Researcher: An exposed strand edge needs backbone hydrogen-bond partners, while the greasy and charged side chains around it need different kinds of cover. That is the problem at this site on a bacterial cytokinin riboside 5'-monophosphate phosphoribohydrolase.

The target sequence is: MSGIPSRPARICVYCGSNVGASPAFRDAAHALGEAMARRGITLVYGGGQVGLMGVVADAALAAGGEVIGVITDQLVGAEVAHRGLSALEVVPDMHQRKARFEQLSDGFIALPGGFGTVEEVVELLTWNQLGIVRKPVVLLDVERYWSHVFDWMDHAVSAGFVRHSHRMMAQRAHTADEALALALAPAPETPNKWLDRDTGQVPVIPGPATPRPGGA

The starting minibinder, 69 residues long, is: GKVEPDIILELEKGLDNYPMVVILKKGPFTREDILLVIKVLEEIIKKLKGKNRKFLIRAKEVVKSMLLQ

Structure prediction before any mutation:
């Protein structure tokens, strides 16, 4: 790995276009943006200036950080491009916007947000599950905002739709510093596929309590 | 002479047959920077057809919206 000049780390932040009901959401977005700038970490985000998007970007810029926005022409009128950014990329649709977030970034942190934020998080988890990417995905759990999503993931494991090893790719943080530490660390290990049988059956985890037929 | 931030307007190939991505570099962007980018985009649009043209027309509107700040 030595001999290749490294660039500053780039962390994509997913977050809501609203600020939400609690000042804690805004405070967390501000703290994250400020911490990224202080550490020389480039913020990659949706490019808008409203809601938590605006809060995290403004905080990073005010602290002297580099901020790259990726915006789509499909959202003109709903998202207003931030003129203060270090760079702005305009892409033709949401598919390319999400691909661009991944291409630009070494890791991902989700602040609170709505359906779009959840979709972005789940898509990244799916890409990691399938081996398309291998990058950390961190949910910054402000006032337990993400608790019900984690509960759903745990339920999906118990219901047999998600392997425990894949569920563990979704990491939880409670502070900006913790989130950045996790987002800068290597992604969790690639899941073991020793039970991958192409039979159409629901996968089950073999254990001492589940006897196997002899000689098979 | 004017000493403005270097705005590097790049047109990169997009994913899955999308023709391009518009990249503005060297922000923050002044009103003059934005007006210059719009003018360059208009000249490029005159020479394009199809998906490239349609995308750049809409990308120009995104850039124009930055004048409202």

Modeller: Every structure and binding outcome here is computed, not measured. Each variant is compared with its parent, the best design up to that point.

Researcher: Does V21->I/F55->L/R58->D/S65->P in the binder leave the target bound more firmly?

Modeller: No, far less firmly in the prediction, with no reliable placement of the binder. In the parent, V21 rests on target V91, F55 covers target D73, V90, V91 and P92, and R58 forms a salt bridge with that D73. Aspartate could repel D73, and proline could distort the binder's second helix, but their effects cannot be separated.

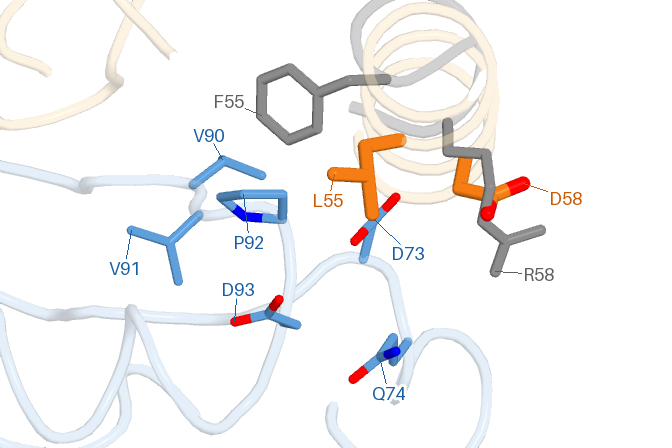
F55->L/R58->D overlaid on the parent's pose near target D73, V90, V91 and P92, with old side chains gray, new ones orange and target residues blue. The close-ups each come from a single predicted structure, whose polar contacts are dashed; the discussion ignores those that don't recur across predictions.

Researcher: Does binding rise after V22->I?

Modeller: No, predicted binding stays about flat. Either residue, in the binder's third strand, makes a backbone hydrogen bond with target V90, which presumably gains nothing from an extra side-chain carbon. The parent keeps valine.

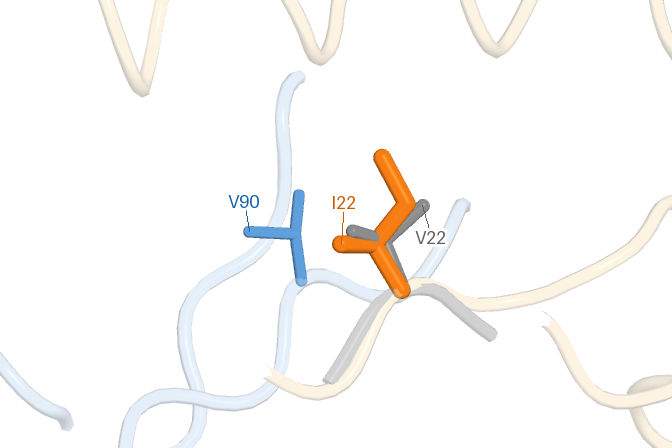
V22->I beside target V90.

Researcher: How does predicted affinity change with L24->I?

Modeller: It holds roughly steady. This strand position loses its packing against target L88 but keeps their backbone hydrogen bond, suggesting that the packing contributes little. The substitution is not kept.

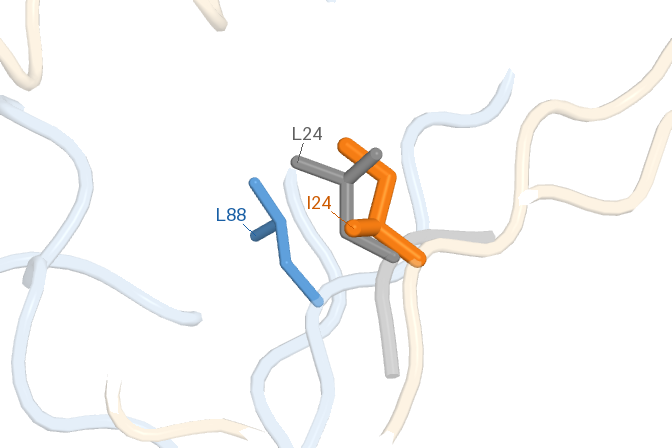
L24->I beside target L88.

Researcher: Is binding diminished in the G27->F/S65->I variant?

Modeller: Yes, predicted binding is greatly diminished, and no dependable pose emerges. The parent's loop residue G27 pairs with the backbone of target S86, while S65 grazes target V80 and A81. Glycine may permit a bend that phenylalanine resists, although isoleucine could also contribute.

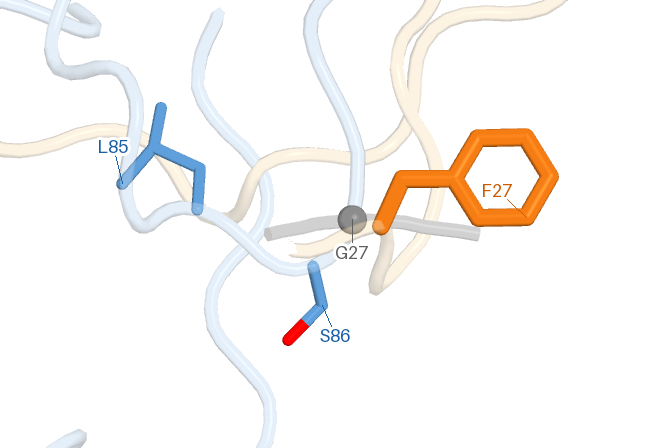
G27->F overlaid on the parent's pose near target L85 and S86.

Researcher: Suppose K26->L/G27->Q/V62->L/M66->Q were introduced. What would happen to binding?

Modeller: It is predicted to weaken sharply, leaving the bound arrangement uncertain. The parent's K26 and G27 both bond to the backbone of target S86. On its second helix, V62 meets target D73, V76 and V90, and M66 meets target A81, R83 and L88. Altering the loop while adding bulk and polarity to that helical face may disturb both attachments.

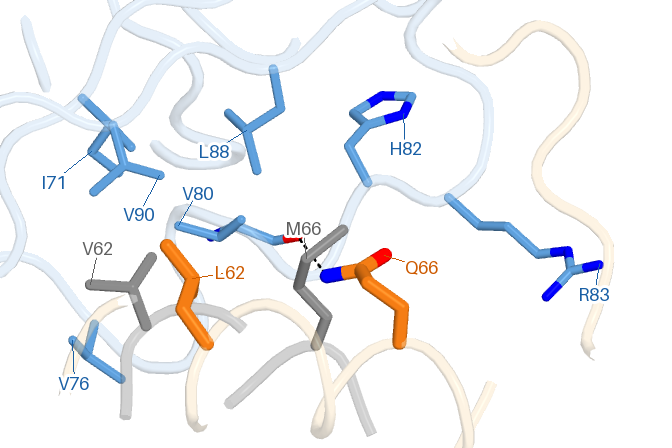
V62->L/M66->Q among target V76, V80, R83, L88 and V90.

Researcher: I'm curious whether Y18->L/L24->R/A59->V/S65->T holds the target more firmly than the parent does.

Modeller: Yes, more firmly in the prediction, and this becomes the parent. On the third strand, L18 gives up tyrosine's hydrogen bond to target D93, keeps P92 and reaches Q96, while binder R24 lies against target A87 instead of L88. On the helix, V59 still meets target V90, and T65 adds packing on target V80 and a hydrogen bond to the A81 backbone.

The strand appears to slip by one residue: binder V21 replaces V22 as the backbone partner of target V90, and binder M20 now lies across target E89, V91 and R100. That rearrangement may help, but no single substitution can claim the gain.

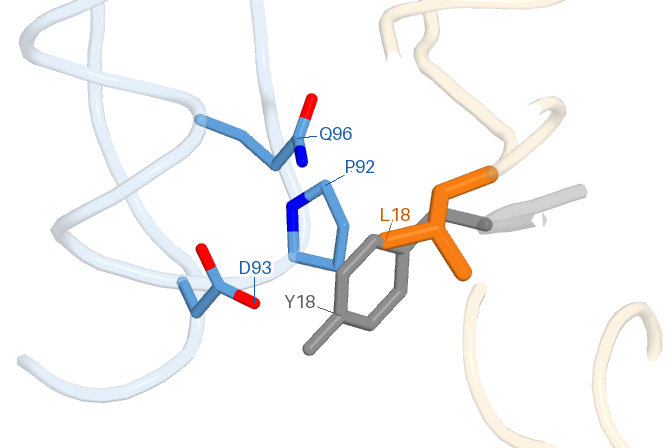
Y18->L near target P92, D93 and Q96.

Researcher: Does binding rise after D16->S/V21->F/V62->R/Q69->L?

Modeller: No, predicted binding falls steeply. Binder V62 sits against target I71, D73, V76 and V90. Arginine keeps D73 but leaves the three hydrophobic partners for target Q74 and L75, perhaps because its charge suits that patch poorly. Binder L69 loses glutamine's hydrogen bonds to target Q49 and A81. Binder F21 retains the strand pairing, while S16 loses only a marginal contact.

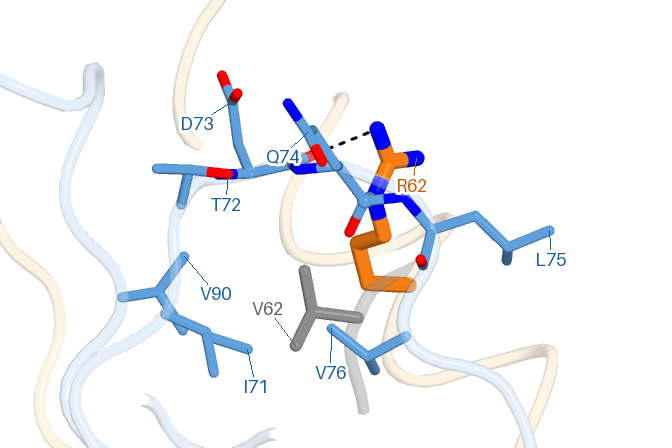
V62->R among target I71, D73, Q74, L75, V76 and V90.

Researcher: Describe the change in predicted affinity from F55->N/Q69->I.

Modeller: It drops a long way. Binder N55 makes no lasting contact where phenylalanine covers target D73 and V90 through P92, plausibly because a small amide cannot replace a broad nonpolar ring. At the binder's end, I69 still touches target Q49 and R83 but loses glutamine's hydrogen bonds. Either loss could matter.

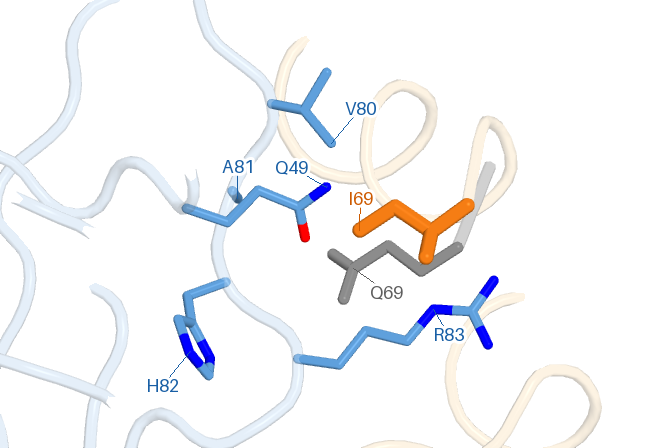
Q69->I near target Q49, V80, A81 and R83.

Researcher: Is binding diminished with I44->K?

Modeller: No, predicted binding is enhanced, and K44 is carried forward. Neither residue at this position in the first helix holds a contact with the target. Elsewhere, binder F29 gains packing against target R83, and binder F55 loses it against target D73. Those shifts do not clearly explain the gain.

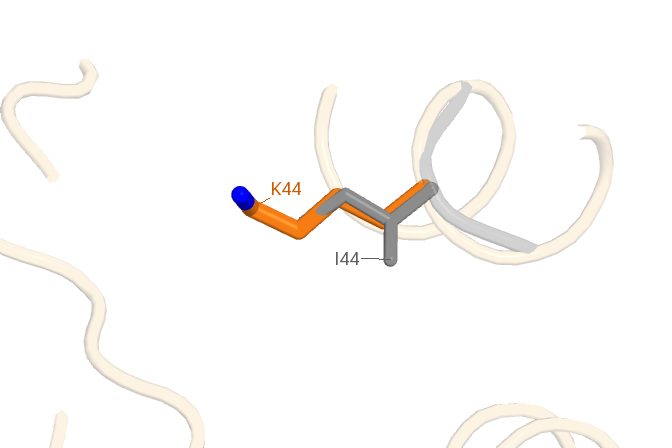
I44->K, with no target residue close enough to draw.

Researcher: What would happen to binding if I8->T/V63->I were introduced?

Modeller: It is expected to improve, and both substitutions join the parent. Position 8, in the second strand, has no stable target contact, and position 63, in the second helix, only brushes target L88 before and after. Binder R24 and T65 actually lose packing on target A87 and V80, respectively, so the contacts leave this result unexplained.

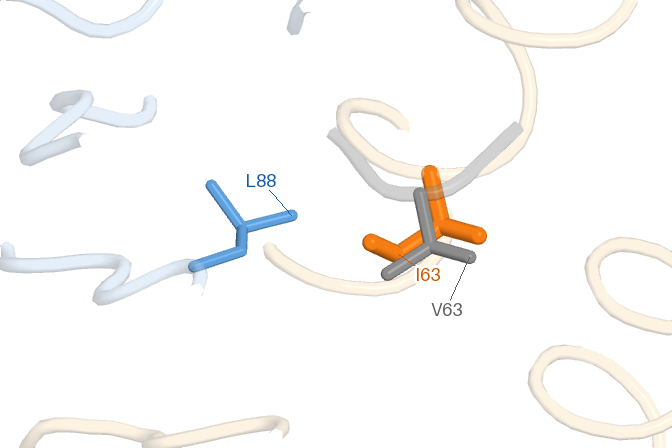
V63->I beside target L88.

Researcher: Does V22->I/F29->I/F55->M/Q69->H give a firmer hold than the parent?

Modeller: No, the modelled hold is much weaker. Binder F29 both packs against target R83 and pairs with its backbone, whereas I29 hardly reaches it. Binder H69 trades packing on target Q49 and R83 for a hydrogen bond to R83. Binder I22 and M55 keep their predecessors' partners, so the loosened loop is a plausible cause, though binder L18, M20 and I23 also lose contacts.

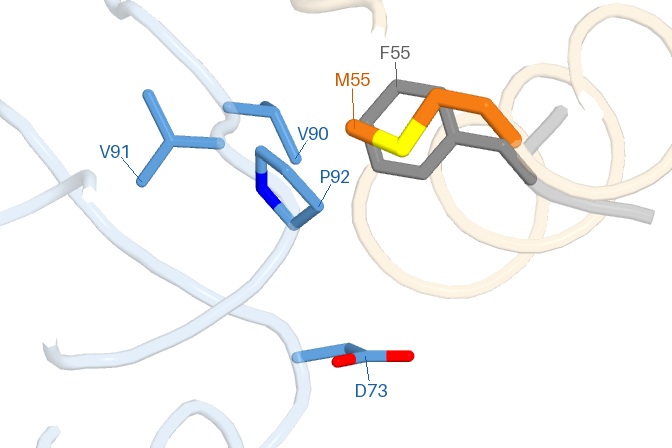
F55->M near target D73, V90, V91 and P92.

Researcher: Determine whether binding rises after E12->P/L18->Y/M20->L/V40->E.

Modeller: No, computed binding falls heavily. Binder M20 spans target E89, V91 and R100, but the shorter, branched leucine reaches only R100. Binder Y18 keeps target P92 and loses Q96. Binder positions 12 and 40 stay off the interface, although proline in the second strand and a new charge in the first helix might strain the fold.

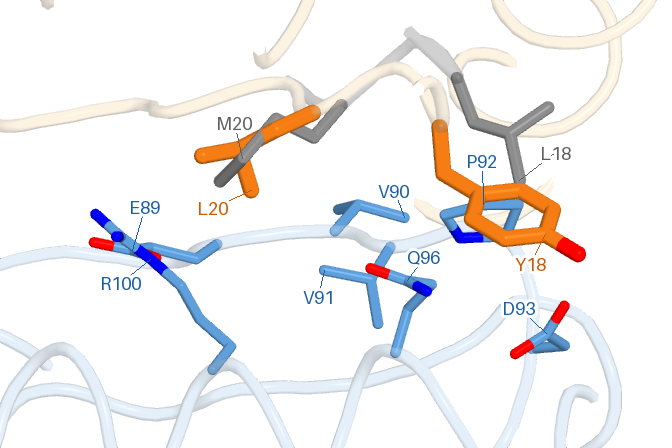
M20->L/L18->Y near target E89, V91, P92, Q96 and R100.

Researcher: What does L15->K/N17->P/V59->A/M66->L do to predicted affinity?

Modeller: It falls substantially. Binder K15 loses leucine's packing and backbone hydrogen bond with target Q96. Binder P17 makes no lasting contact, like the asparagine it replaces, but nearby L18 and M20 shed packing, and R24 comes close to the similarly charged target R10. Binder A59 and L66 preserve the helix contacts, suggesting that the trouble lies in the strands.

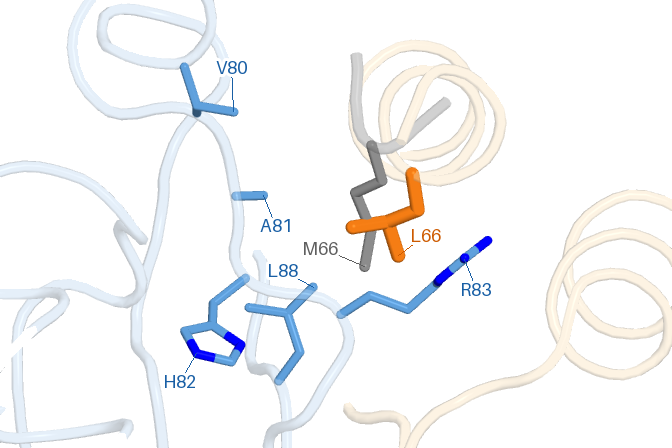
M66->L near target A81, R83 and L88.

Researcher: Is binding diminished in the D16->S/M20->Q/F29->W/I34->V variant?

Modeller: Yes, it is predicted to be diminished. The polar binder Q20 only skims the surface that methionine covers, and the shorter V34 nearly loses target R83. Binder R31 also approaches that arginine, which may cause repulsion. Binder S16 remains peripheral, while W29 keeps the hold on target R83 and adds a hydrogen bond to the L85 backbone, apparently too little to compensate.

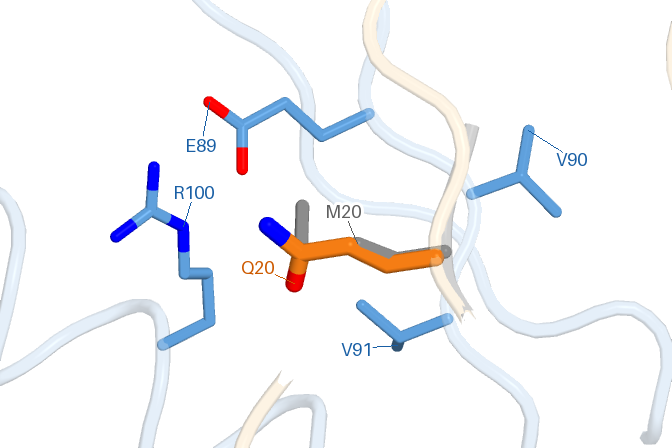
M20->Q near target E89, V90, V91 and R100.

Researcher: Suppose the binder carried K25->E/F29->Q. How would it bind?

Modeller: More weakly, according to the prediction. Binder E25 loses the backbone pairing with target S86 at the strand's end, and Q29 leaves target R83 for G84. Binder G27 and P28 find new backbone partners in target L85 and G84, so the loop seems to settle into a less favorable arrangement.

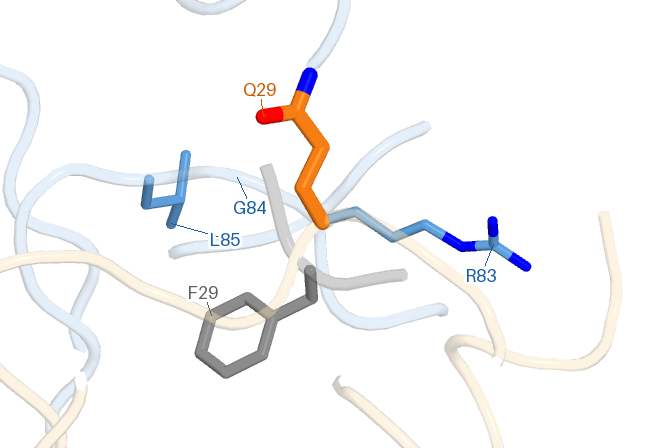
F29->Q near target R83, G84 and L85.

Researcher: Which design comes out best overall?

Modeller: The one carrying I8->T/Y18->L/L24->R/I44->K/A59->V/V63->I/S65->T. It is predicted to bind far better than the start, with a confidently modelled interface.

Its sequence is: GKVEPDITLELEKGLDNLPMVVIRKKGPFTREDILLVIKVLEEKIKKLKGKNRKFLIRVKEVIKTMLLQ

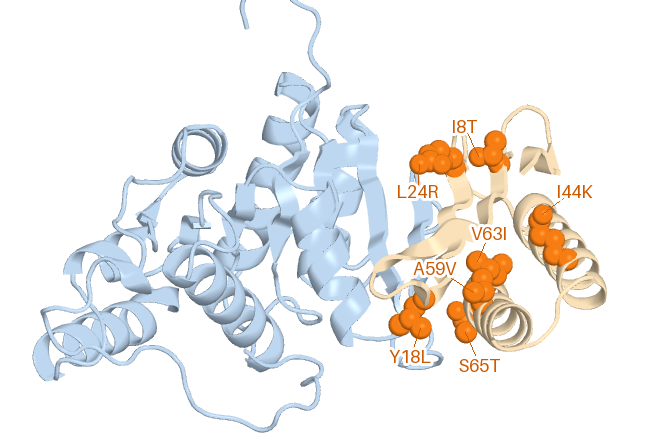
The whole final complex, with the target pale blue, the binder pale orange and side chains that differ from the start as orange spheres.

Researcher: What does this target want from a binder?

Modeller: The predictions favor a paired strand with nonpolar packing alongside it. Binder V21, I23 and K25 bond through their backbones to target V90, L88 and S86. Leucines at binder positions 15 and 18 cover target Q96, and a long, flexible methionine at 20 spans target E89, V91 and R100. Target R83 is surrounded by the binder's aromatic F29, aliphatic I34, flexible M66 and polar Q69. On the second helix, aromatic F55 and compact V59 and V62 cover the patch around target V90, while binder R58 supplies a positive charge for target D73.

The predictions disfavor polar or charged replacements at binder positions 15, 20, 29, 55 and 62, an acid facing target D73, prolines introduced into strands or helices, and loss of the binder's G27. These warnings all come from combined substitutions, so each is tentative. Positions away from the interface, such as 44, are worth varying, provided the strand pairing and its hydrophobic cover stay intact.